Engineer: What surface does the binder cover on this Glutaredoxin-C6-like protein from Pentapetalae?

The target: MITNSNSSLSMDLDESTETRIQRLISENPVIIFTRSSCCMCHVMKNLLSTIGVHPTVIQLDDHEIPALPTHDYLTHLAPAAFIGGICIGGLESLVALHVTGHLVPKLVQVGALWI

The starting binder: NEIDELFEELEEKVKDDEELREILSQFKRAFRILDRLERRYSRHHHHHSRRDLEELRRIKEQLAEELYNFLALVEENGASERARRRRRRRRRRR

Here is the predicted structure of the unmutated complex.
Amino acid sequence: MITNSNSSLSMDLDESTETRIQRLISENPVIIFTRSSCCMCHVMKNLLSTIGVHPTVIQLDDHEIPALPTHDYLTHLAPAAFIGGICIGGLESLVALHVTGHLVPKLVQVGALWI
Amino acid sequence: NEIDELFEELEEKVKDDEELREILSQFKRAFRILDRLERRYSRHHHHHSRRDLEELRRIKEQLAEELYNFLALVEENGASERARRRRRRRRRRR
């Protein structure tokens, strides 16, 4: 397919919320989206910090939350964590992965933690 | 237990402020999540389950520290509201 340079330039200047979120997910090995700075987000950040990982944390407005690429339509609440571009979920999912021994290997796999 | 007593105290202190009630509700949800996980993993092999429970308890201790910080914030807001009421009374006299 022949590339069209005019189309390319035009699209880069008008980034949608969905495109912005997907770009942020792809650019950050560990990222948390939250509606506000709440205790669940703090616990998730502290858990990762104890392991030696410092996630990117992005606050989203209520209008931006539906653009998150998750199957989590039954929850209207952030925070939601993504590791290596894959939605991990919120506090319950992250803590469960940690205490079952699956979180550290995922962090190493995506280059967020060095052993 | 101590956390339940703290929730009861906070419920009374925040009952008239919808924003603070929502914040307290988020703490309650977080503790319910951690308690549910603790119950789920309490039946693992003795060595494995003890380490998993210690991790969960450490996480719950961090959350409890944040809850105590929230109580301090609520108590500071109460003092500020009493100060604002004293200023309103002085204005009425004018």

Analyst: A mostly helical patch. The binder's second and third helices lie across the target's Cys39, Met40 and Val43, and its stretch from Leu91 to Thr100. Every structure and verdict on binding here comes from prediction rather than measurement.

Engineer: The first mutant changes the binder's glutamine 26 to aspartate. How does it fare?

Analyst: Predicted binding is improved, so this becomes the working design. Gln26, in the second helix, only grazes the target's Cys39 and Met40, whereas the shorter aspartate settles against Met40. It may simply fit better, though the binder's Ala30 loses its packing on Met40 and its Glu55 loses a hydrogen bond to the target's His98.

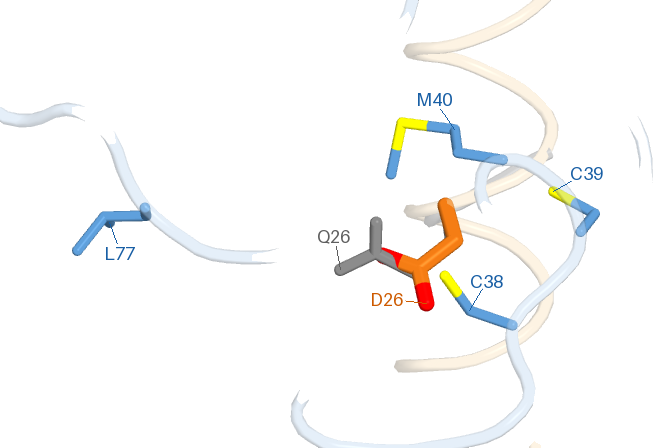
Glutamine 26 to aspartate near the target's Cys39 and Met40, with the old side chain gray, the new one orange and target residues blue. Each close-up shows one of several predicted models, with close polar atoms joined by dashes; the description keeps to bonds found in a majority of the models.

Engineer: What about leucine 56 to valine with glutamate 66 to aspartate, both in the third helix?

Analyst: The score is about level, so neither is kept. The smaller valine almost loses touch with the target's Val99. Asp66 keeps glutamate's hydrogen bond to the target's His42 but not its packing. That thinner contact seems tolerated.

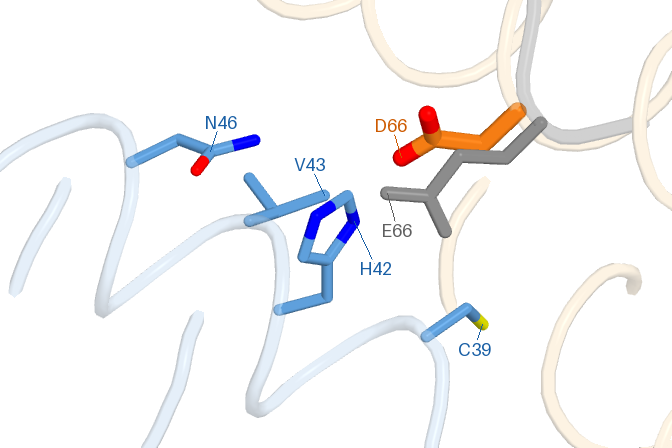
Glutamate 66 to aspartate beside the target's His42 and Asn46.

Engineer: And arginine 94 to asparagine?

Analyst: Predicted binding is unchanged. This is the binder's last residue, and neither side chain makes lasting contact with the target.

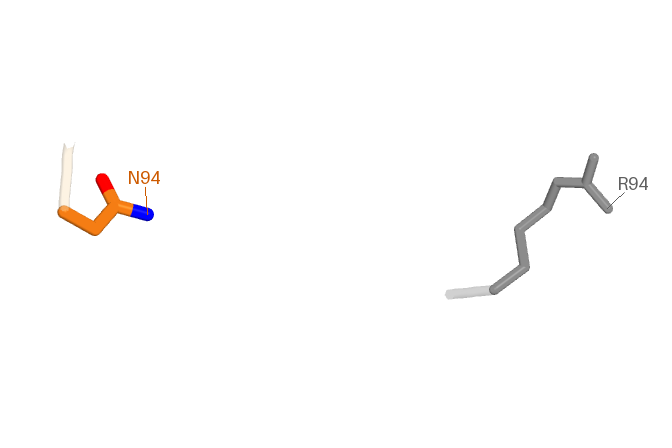
Arginine 94 to asparagine, with no target residue close enough to draw.

Engineer: Arginine 90 to leucine?

Analyst: It is expected neither to help nor to hurt. Late in the third helix, the arginine has no stable partner on the target, and the hydrophobic leucine finds none either.

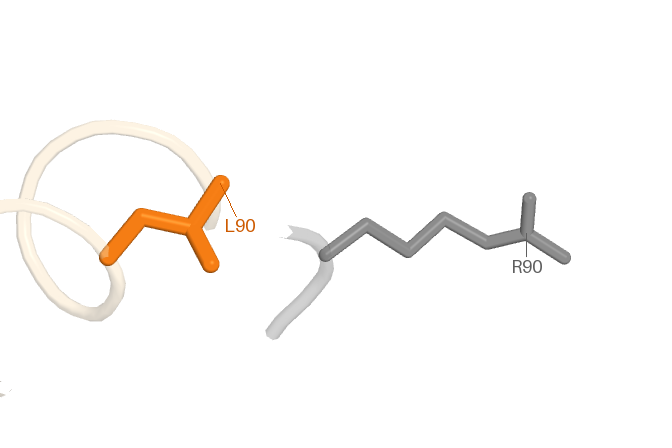
Arginine 90 to leucine, with no target residue nearby.

Engineer: How about tyrosine 41 to isoleucine together with aspartate 52 to lysine?

Analyst: The mutant ties with the working design by the score. Tyr41, in the second helix, covers the target's Val99 and Thr100, while isoleucine reaches only Val99. Lys52, in the third, stays against Val99 and adds a hydrogen bond to its backbone. The loss and gain may cancel, or both may matter little.

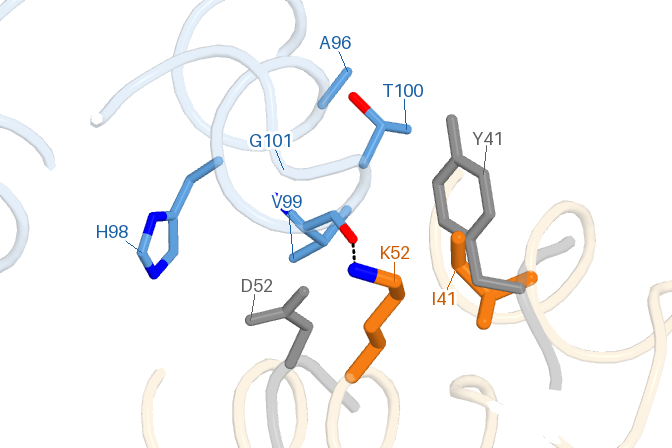
Tyrosine 41 to isoleucine and aspartate 52 to lysine around the target's Val99 and Thr100.

Engineer: Leucine 37 to glutamine, plus glutamate 66 to arginine?

Analyst: Predicted binding is sharply reduced, and the binder can no longer be placed reliably. In the working design, Leu37 rests on the target's Glu92 and Val95, and Glu66 hydrogen-bonds to its His42. Glutamine may be too polar for that spot, and arginine reverses the charge facing the histidine. Either or both could be responsible.

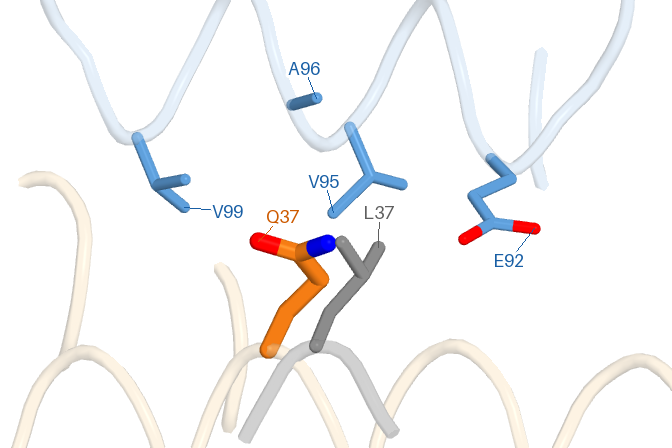
Leucine 37 to glutamine by the target's Glu92 and Val95.

Engineer: What does arginine 93 to serine do?

Analyst: It leaves predicted binding where it was. The position lies in the binder's tail, with no persistent target contact before or after.

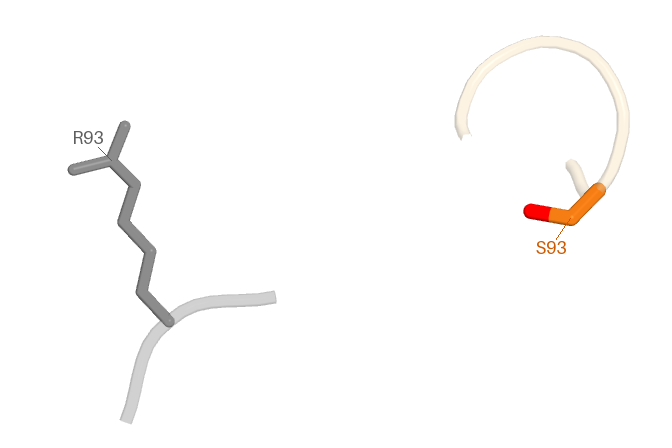
Arginine 93 to serine, with no target residue in range.

Engineer: And tyrosine 41 to methionine?

Analyst: Neither superior nor inferior by the score. Like isoleucine, methionine holds the target's Val99 and lets go of Thr100, while the binder's Leu37 shifts from the target's Glu92 to Ala96. An aromatic ring appears dispensable here.

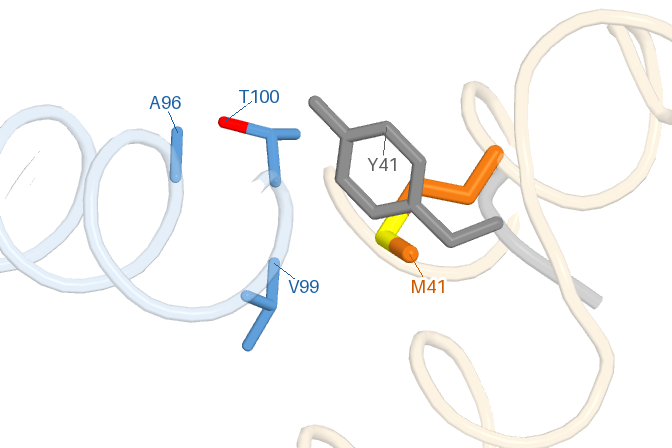
Tyrosine 41 to methionine near the target's Val99 and Thr100.

Engineer: What if glutamate 66 to aspartate is the only swap?

Analyst: Predicted binding holds steady. The shorter acid again hydrogen-bonds to the target's His42 without packing against it, so glutamate's extra length seems to add little.

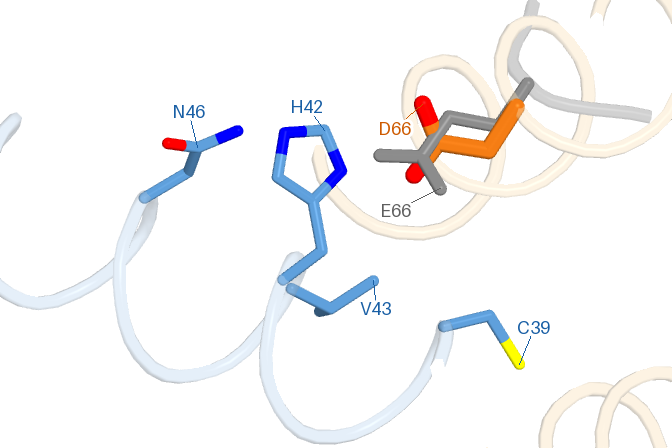
Glutamate 66 to aspartate by the target's His42 and Val43.

Engineer: Then aspartate 52 to asparagine along with glutamate 66 to aspartate?

Analyst: The pair is expected to make no real difference. Asp66 behaves as before. Asn52 keeps the contact with the target's Val99 and gains a hydrogen bond to the backbone of its His98. Such a bond may merely replace one to water.

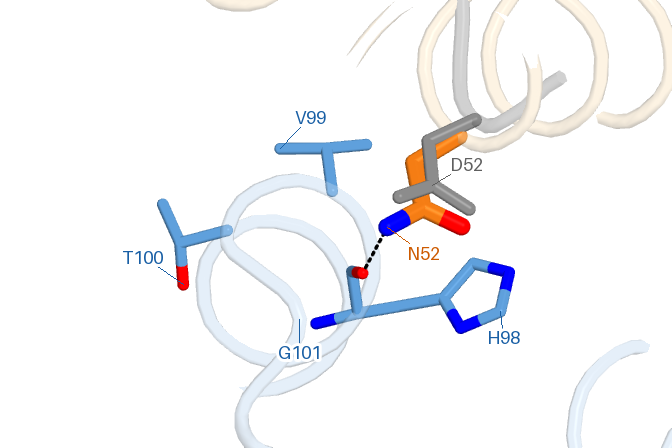
Aspartate 52 to asparagine near the target's His98 and Val99.

Engineer: Arginine 36 to asparagine?

Analyst: Predicted binding is essentially the same. Arg36, in the second helix, forms a salt bridge with the target's Glu92, and the short, neutral asparagine gives it up. The binder's Arg40 also pairs with Glu92 in the starting design, which may explain the tolerance.

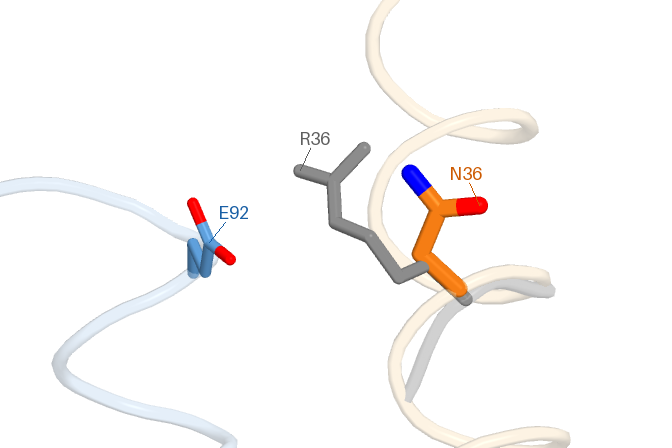
Arginine 36 to asparagine opposite the target's Glu92.

Engineer: How does leucine 37 to phenylalanine fare with aspartate 52 to asparagine?

Analyst: It comes out even by the score. The ring keeps leucine's contacts and extends to the target's Ala96 and Val99, while Asn52 moves from Val99 to the target's His98. However, the binder's Leu34 leaves the target's Val95 for Val43, so contacts seem to be redistributed without net benefit.

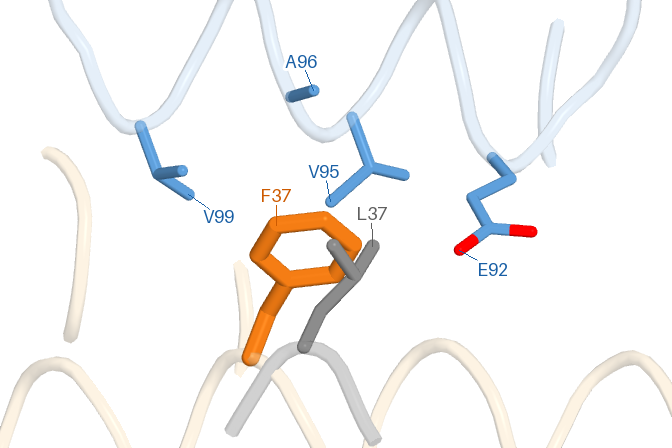
Leucine 37 to phenylalanine among the target's Glu92, Val95, Ala96 and Val99.

Engineer: Alanine 30 to phenylalanine and isoleucine 59 to tyrosine?

Analyst: This mutant is far inferior by the score, and yields no trustworthy bound arrangement. In the working design, Ala30 sits just off the target's Cys39, Met40 and Leu91, and Ile59 nestles against its Leu47 and Val95. Large rings may crowd these central positions, but the blame cannot be assigned to either alone.

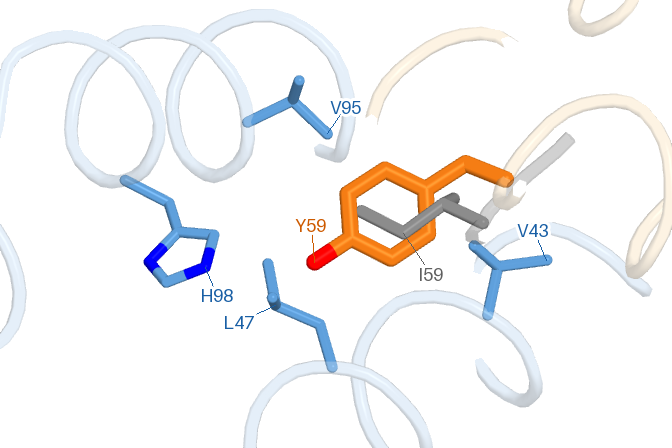
Isoleucine 59 to tyrosine among the target's Val43, Leu47, Val95 and His98.

Engineer: What about aspartate 52 to tyrosine with arginine 93 to serine?

Analyst: These are expected to help, and both enter the working design. Aspartate lies against the target's Val99, whereas tyrosine spans Val99 and Thr100. The binder's Asp26 also picks up the target's Cys38. Ser93 still has no steady contact and was neutral alone, so tyrosine is the likely cause, perhaps by covering more nonpolar surface than aspartate, lysine or asparagine does.

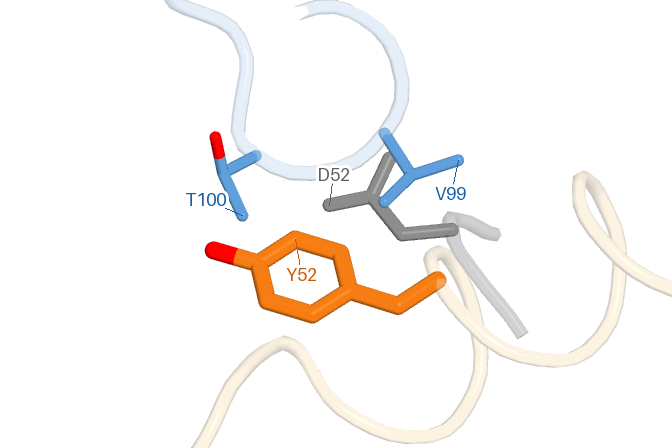
Aspartate 52 to tyrosine beside the target's Val99 and Thr100.

Engineer: On that design, arginine 87 to glutamate?

Analyst: Predicted binding barely moves. The charge reverses late in the third helix, where neither residue engages the target consistently.

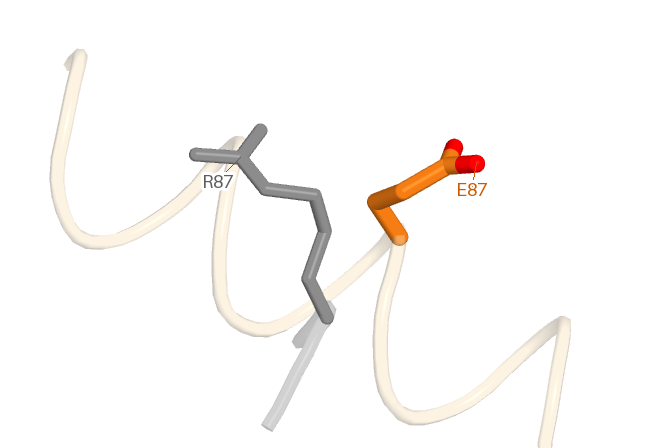
Arginine 87 to glutamate, with no target residue close enough to show.

Engineer: And isoleucine 59 to valine with arginine 90 to leucine?

Analyst: The score shows no clear change, so neither is adopted. Valine preserves the packing on the target's Val95, suggesting that a slightly smaller branched side chain suffices, although the binder's Leu56 slips off the target's Val99. Position 90 again has no regular partner.

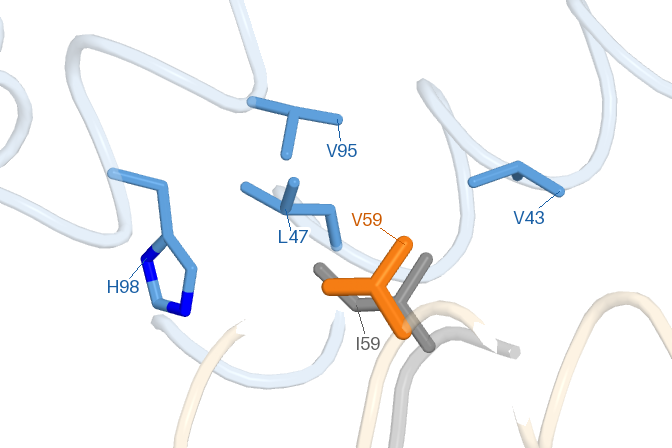
Isoleucine 59 to valine near the target's Val43, Leu47 and Val95.

Engineer: Which design is best overall?

Analyst: The one carrying glutamine 26 to aspartate, aspartate 52 to tyrosine and arginine 93 to serine. It is superior to the start by the score, with a confidently predicted interface.

Its sequence: NEIDELFEELEEKVKDDEELREILSDFKRAFRILDRLERRYSRHHHHHSRRYLEELRRIKEQLAEELYNFLALVEENGASERARRRRRRRRRSR

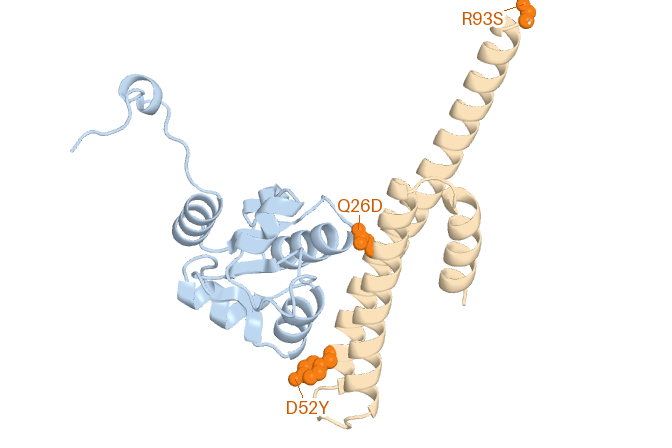
The final complex, with the target pale blue, the binder pale orange and side chains that differ from the start as orange spheres.

Engineer: So what does this target want from a binder?

Analyst: The predictions favor nonpolar cover for the target's Leu91, Val95 and Val99, supplied by the binder's Ile33, Leu34, Leu37, Tyr41, Leu56 and Ile59, with tyrosine at 52 reaching the target's Thr100. Toward the target's Cys38 to Met40, they favor aspartate over glutamine at binder position 26, alongside Phe27 and Leu63. Binder arginines meet the target's Glu92, though Arg36 is expendable, and either acid at binder position 66 suits the target's His42. Swaps near the binder's tail change little. The combinations to avoid are glutamine at 37 with arginine at 66, and bulky rings at both 30 and 59.